The target is a bacterial Mth938-like domain-containing protein.

Target sequence: MRIDFYSFGEVVINGKKYTSDVIIFPNKVNSSWWRKEGHELNMEDIKGIIEAAPKVLIVGTGAFGYVEVKQEVKEFLKSNNIELIAEPTDKSCKLYNEKFQAEEQVIAALHLTC

Starting nanobody binder, numbered sequentially rather than by an antibody scheme: EVQLLESGGGLVQPGGSLRLSCAASGRTSGIDAMAWFRQAPGKERELVSEIDSGGRAGYADSVKGRFTISRDNSKNTLYLQMNSLKPEDTAVYYCNAIVRADRRYYTYWGQGTLVTVSS

The two are predicted to dock like this:
């Protein structure tokens, strides 16, 4: 899946517009991604990502990068050989497209707003 | 179903101060975060500052130390205290609210209030 455009509060992926937080899998978009805490990434928020077993997880942490990836998540990803890249969402979109174009096994989890 | 009304803009000399207000009305209980954006002539709209429901505040580098965002939950009002104003702060300032409800995000914008910093 390719990110065509991102701006505050919206992302266009393979020609389709999304206005809520998303997970981009290789062949689908989860457009109903809902974190228990709006500005945290906890273990319960990544179960579907873990099952997909990517090599790289890119987390778009919002406009000012306020989504905190909790330490438990960081440790779990490391122990499962999943590279974590957590950046503000506009940078994360660019990094995702680069890795997708390079045919890496990448998943993006994007917070679209603050 | 959230309406935002900005006020407090005006003309001010460099080094001066202004306080912007944004009154939120309607279904405000689901507001997850509020923010100030600005748009200067010929430039894209940029995020200036945000505050989440827990009170955590963030600022663009260009305004850190000069601007303070705050929120009065009892009045459903967002504030931006702008000190040490510079000509480059001249812009239309927009209030923004993000509602996190029904497992969806909804974005609402005010109409803007003009701030002009000029001698």

All structures and binding effects described here come from computation, not from measurement.

## Round 1: G58→S and Y59→M

The starting design is our first template. In its CDR2 loop, the backbone of G58 hydrogen-bonds to target Y66, while Y59 grazes target F64. Compared with the template, the binder carrying G58→S and Y59→M shows a predicted loss of affinity.

No reliable bound structure emerges. Glycine may help the backbone approach target Y66, but either swap could be responsible, and neither is kept.

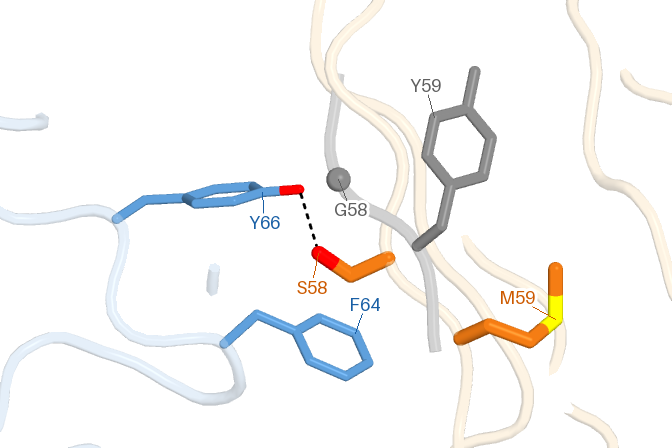
G58→S and Y59→M beside target F64 and Y66, with old side chains gray, new ones orange and target residues blue. Each close-up shows one of several predicted models, with close polar atoms joined by dashes; a bond that most other predictions lack is treated as absent in the text.

## Round 2: Y105→L

In the binder's CDR3, Y105 lies against target S20, D21, W34 and H111. It also hydrogen-bonds to target D21 and, through its backbone, to target S20. The model says Y105→L weakens the interface, so the template stands.

The variant's placement is uncertain. Leucine's side chain cannot form hydrogen bonds, which may suit this partly polar patch poorly.

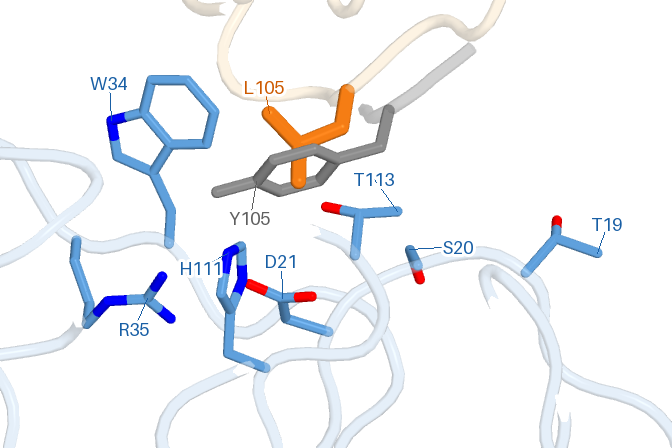
Y105→L among target S20, D21, W34 and H111.

## Round 3: D52→G and A101→N

Binder D52, in CDR2, only brushes target H39, as A101 in CDR3 does target W34. One would expect the variant with D52→G and A101→N to bind about as tightly as the template.

Neither new residue holds a steady contact, and there is probably little to lose from such marginal ones. The template is unchanged.

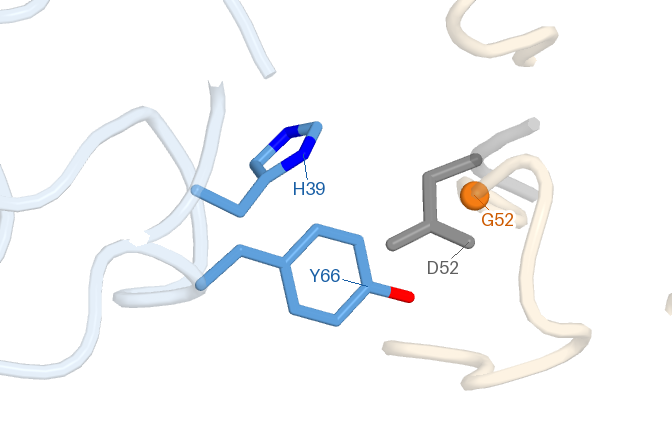
D52→G near target H39 and Y66.

## Round 4: D32→L and Y105→F

Binder D32, in CDR1, skims target H39, while Y105 bonds to target S20 and D21. With D32→L and Y105→F in place, the binder is predicted to hold the target far more loosely, and both are dropped.

There is no dependable pose to inspect. Phenylalanine keeps tyrosine's ring but lacks its hydroxyl, again suggesting a need for polarity, although removing the binder's aspartate could also matter.

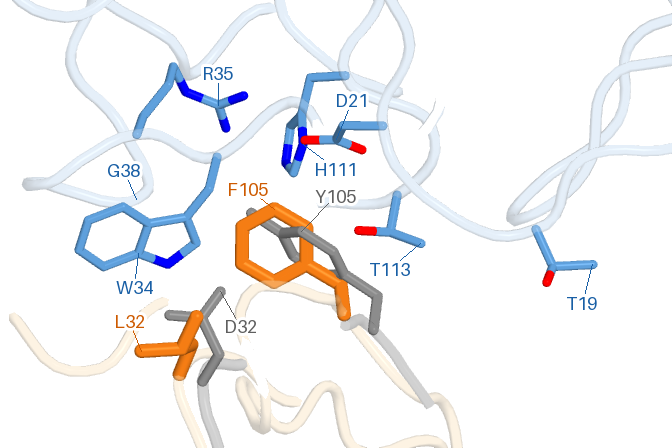
Y105→F and D32→L with target D21, W34, G38 and H111.

## Round 5: E50→V and Y105→L

Binder E50, in CDR2, rests against target F64, Y66 and C114, and Y105 covers the patch around target D21. Relative to the template, the binder carrying E50→V and Y105→L loses predicted affinity, so neither swap stays.

The model cannot place this variant with confidence. Since Y105→L is unfavorable alone, we learn little about the valine.

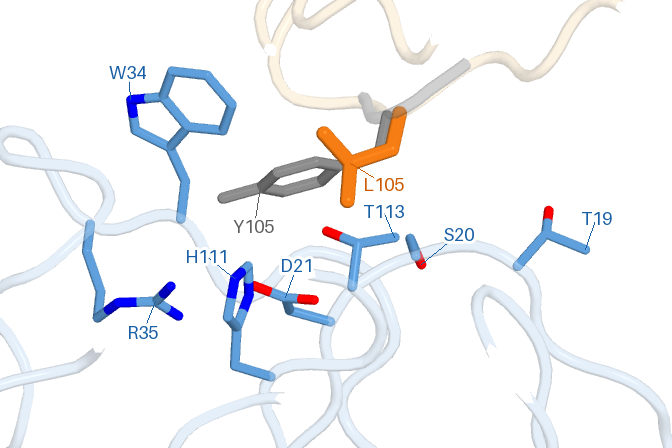
Y105→L beside target S20, D21, W34 and H111.

## Round 6: A33→S

Binder A33, in CDR1, sets its methyl group against target C114. According to the model, A33→S leaves the strength of the interface about the same.

Serine makes no lasting contact, which suggests that this small packing interaction contributes little. The template keeps alanine.

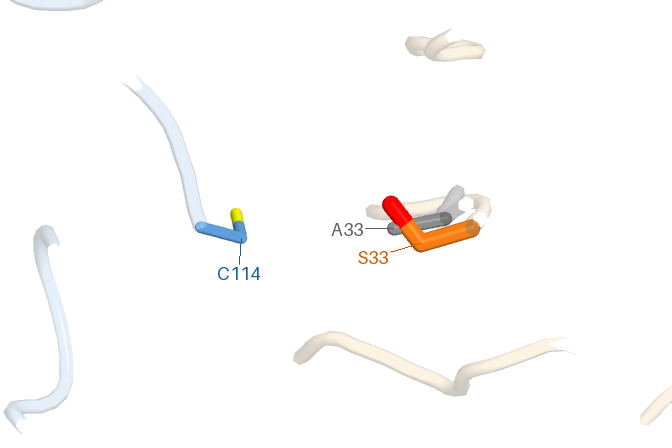
A33→S next to target C114.

## Round 7: Y105→E

Y105→E puts a flexible acid in place of the binder's ring against target S20, D21, W34 and H111. This variant would be expected to bind more tightly than the template, and it becomes the new template.

E105 trades the old contacts for a hydrogen bond to target T113. A well-placed polar group therefore seems to matter more here than bulk. Elsewhere, binder R100 now lies near target R35, a pairing of positive charges that is apparently tolerated.

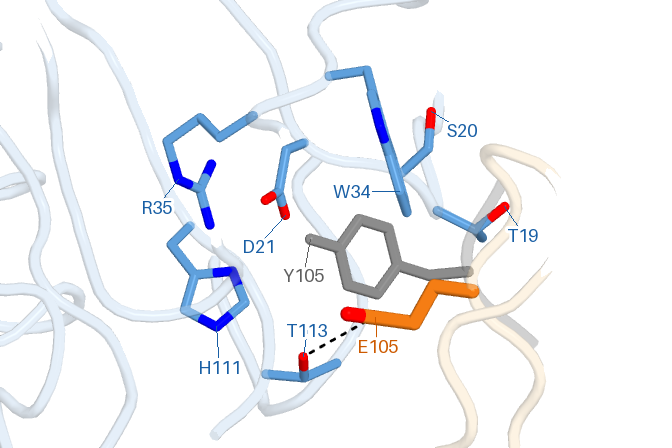
Y105→E with target D21, W34, R35 and T113.

## Round 8: R56→N and E105→I

Binder R56, in CDR2, leans on target Y66 and hydrogen-bonds to its backbone, while E105 bonds to target T113. Once R56→N and E105→I are made, modelled binding is much looser, and the pair is discarded.

No trustworthy pose results. Isoleucine cannot replace glutamate's hydrogen bond, and asparagine may be too short to stand in for arginine, but the effects cannot be separated.

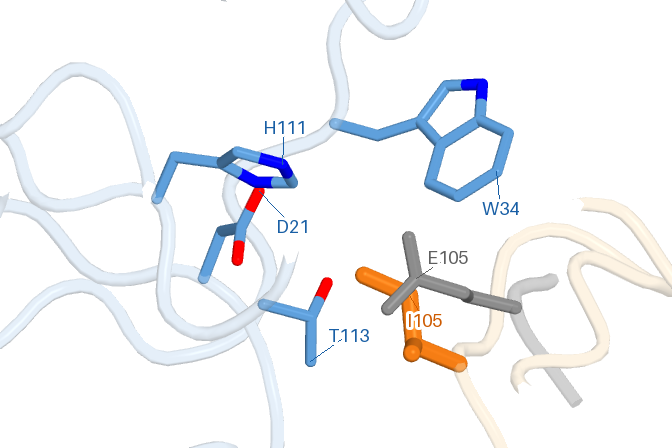
E105→I among target D21, W34, H111 and T113.

## Round 9: N96→A

Binder N96, at the base of CDR3, has only a glancing contact with target F8. Against the template, the binder carrying N96→A shows a drop in computed affinity, so asparagine stays.

Alanine has no stable contact, and the binder shifts. Its framework residues F37 and L47 leave target F8 and F64, respectively. Binder E50 exchanges target F64 for F8 and bonds to the backbone of target C114, while binder R104 settles against target W34. The asparagine may thus act indirectly, by supporting the binder's orientation.

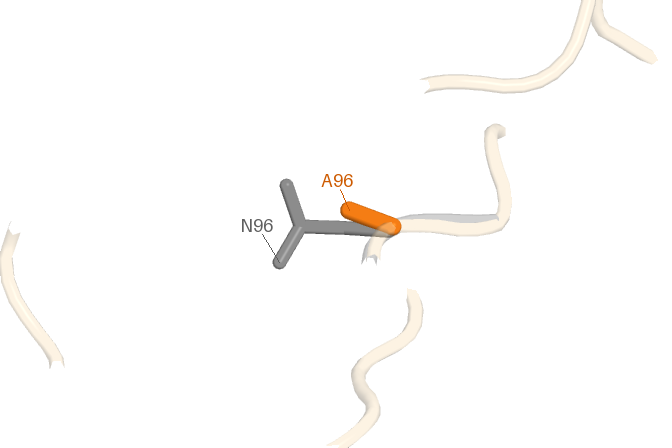
N96→A, with the old binder laid onto the new pose.

## Round 10: D52→N and R100→Y

Binder D52 lightly touches target H39 and Y66. In CDR3, R100 lies against target W34 and G38 and hydrogen-bonds to the backbone of target R35. The model says D52→N with R100→Y greatly weakens the interface, and the template stands.

The new contacts cannot be read reliably. Tyrosine may fail to mimic arginine's long, flexible reach to the target backbone, though this round does not isolate it.

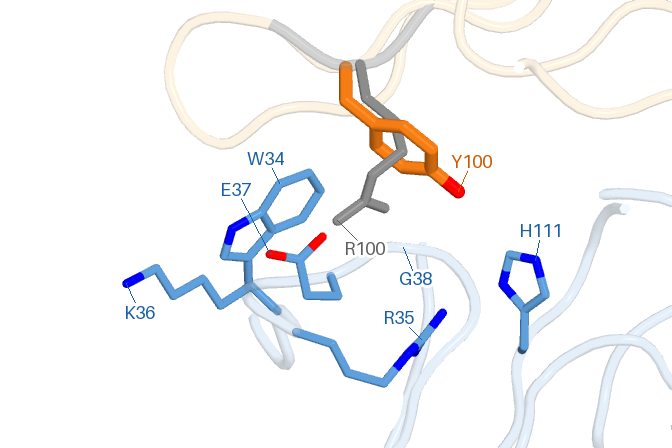
R100→Y beside target W34, R35, K36 and G38.

## Round 11: R104→A

Binder R104, in CDR3, just reaches target W34. One would expect the R104→A variant to bind more weakly than the template, so it is set aside.

Alanine grazes the same tryptophan, and the contacts do not explain the loss.

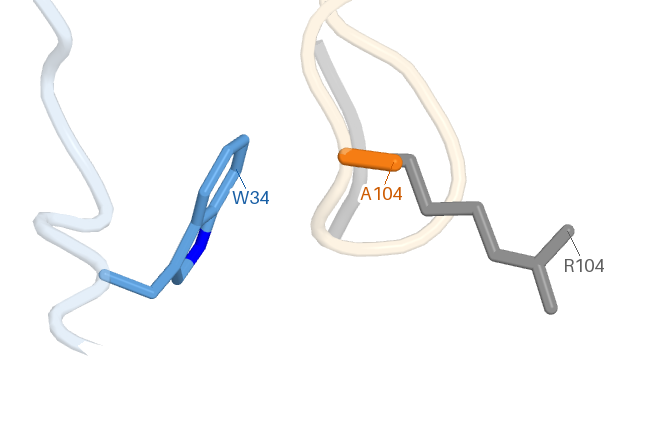
R104→A near target W34.

## Round 12: D52→I and G54→H

In the binder's CDR2, D52 skims target H39 and Y66, and G54 has no regular partner. With D52→I and G54→H installed, the binder is predicted to bind far more tightly. Both swaps enter the template.

I52 packs against target H39 and Y66, while H54 makes no steady contact. Binder D32 also gains a hydrogen bond to target H39, and E105 adds packing against target T113. A branched hydrocarbon plausibly fits the two rings better than a charged aspartate, although a contribution from H54 cannot be excluded.

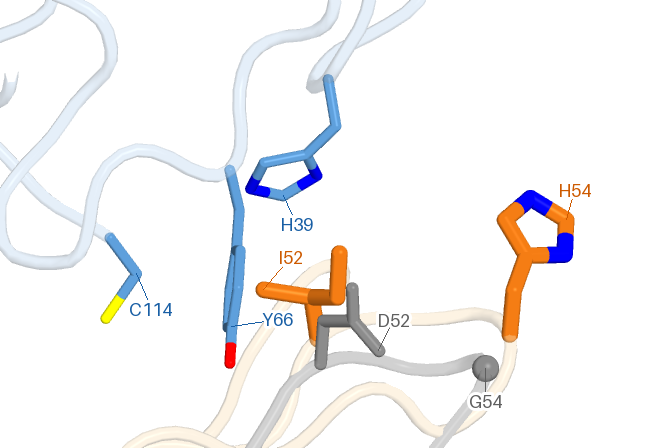
D52→I and G54→H with target H39, Y66 and C114.

## Round 13: G58→Y

G58→Y adds a large ring where the binder's backbone bonds to target Y66. In comparison to the template, this variant shows a large loss of predicted affinity and is not kept.

The tyrosine lies against target F64 and Y66, and binder W109 meets target F8. However, binder A33, E50 and E105 lose their packing against target C114, F64 and T113, respectively. Bulk here seems to buy local contact at the expense of the wider fit.

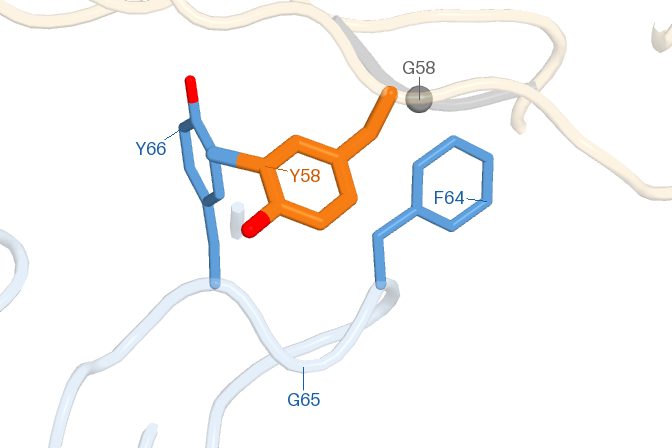
G58→Y beside target F64, G65 and Y66.

## Round 14: A57→P and R100→Y

The backbone of binder A57, in CDR2, hydrogen-bonds to target Y66, and R100 now bonds to the backbones of both target R35 and K36. By the model's account, A57→P with R100→Y weakens the interface severely. Neither is carried forward.

No convincing pose is found. Proline restricts the backbone and lacks an amide hydrogen, while tyrosine may forfeit arginine's bonds, so either could be at fault.

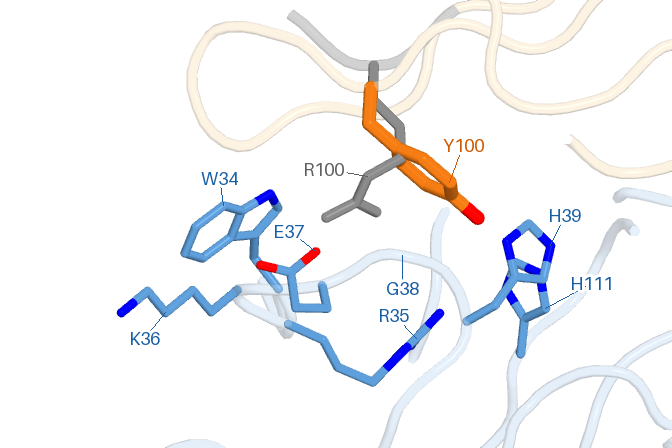
R100→Y with target W34, R35, K36 and G38.

## Round 15: Y59→H and R100→D

Binder Y59 brushes target F64, while R100 engages the target loop from W34 to G38, close to the positive R35. The variant with Y59→H and R100→D is expected to bind much more weakly than the template, which stays.

H59 keeps the light touch, but D100 has no persistent contact. An acid might look attractive near target R35, yet aspartate is short and cannot donate arginine's hydrogen bonds. That is the likelier cause, though it is not tested alone.

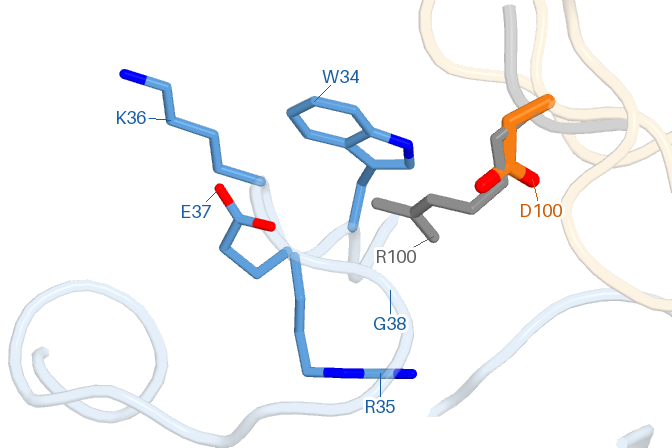
R100→D beside target W34, R35, K36, E37 and G38.

## Round 16: E50→F and I52→V

Binder E50 contacts target F64, Y66 and C114, and I52 contacts target H39 and Y66. After E50→F and I52→V, computed binding is far looser, so the template is retained.

F50 keeps the same three partners, but the shorter V52 loses target Y66. Binder A33 and E105 also stop packing against target C114 and T113. Crowding by the ring, valine's reduced reach, or both may unsettle the fit.

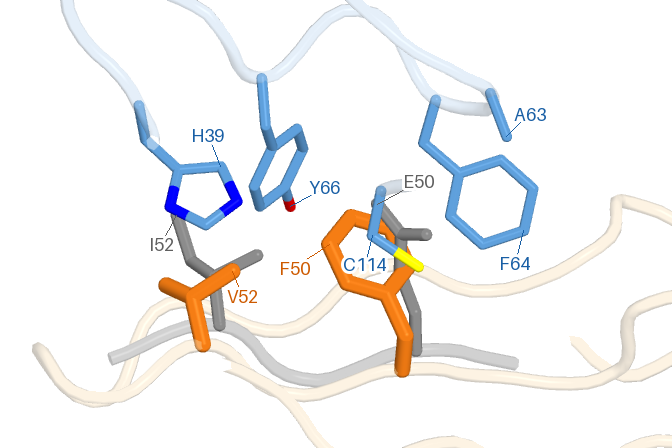
E50→F and I52→V among target H39, F64, Y66 and C114.

## The resulting design

The best design overall is the template from round 12, carrying D52→I, G54→H and Y105→E. It is predicted to bind far better than the start, with a confidently modelled interface.

Final sequence: EVQLLESGGGLVQPGGSLRLSCAASGRTSGIDAMAWFRQAPGKERELVSEIISHGRAGYADSVKGRFTISRDNSKNTLYLQMNSLKPEDTAVYYCNAIVRADRREYTYWGQGTLVTVSS

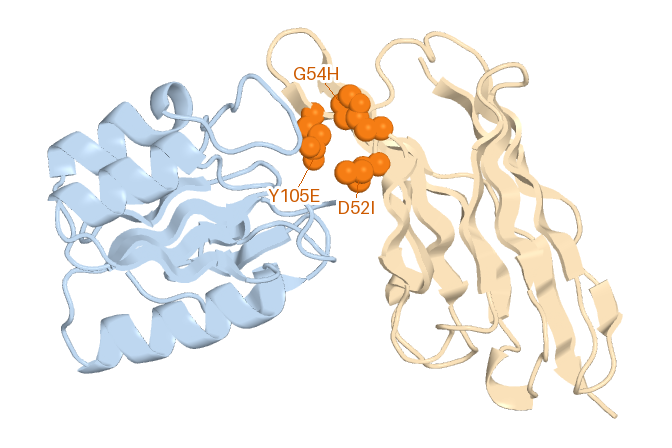
The final complex, with the target pale blue, the binder pale orange and side chains that differ from the start as orange spheres.

## What this target wants

The predictions favor a CDR2 that fits closely around target Y66. Binder E50 and R56 pack against it, A57 and G58 supply backbone hydrogen bonds, and a hydrophobic side chain with isoleucine's reach at 52 spans target Y66 and H39. Binder D32 adds a hydrogen bond to that histidine, while the nonpolar F37, L47 and I98 together cover target F8 and F64.

In CDR3, they favor a long hydrogen-bond donor, arginine, at 100 for the backbone of target R35 and K36, with binder R103 against target W34. Position 105 does best with glutamate bonding to target T113. Nearby like charges appear tolerable, both between binder R100 and target R35 and between binder E105 and target D21.

The predictions argue against nonpolar residues at binder position 105, bulk at 58, and trimming N96 or R104 to alanine, however slight their contacts look. Replacing R100, putting proline at 57, and enlarging 50 while shortening 52 also appear unfavorable, although that evidence comes only from paired swaps.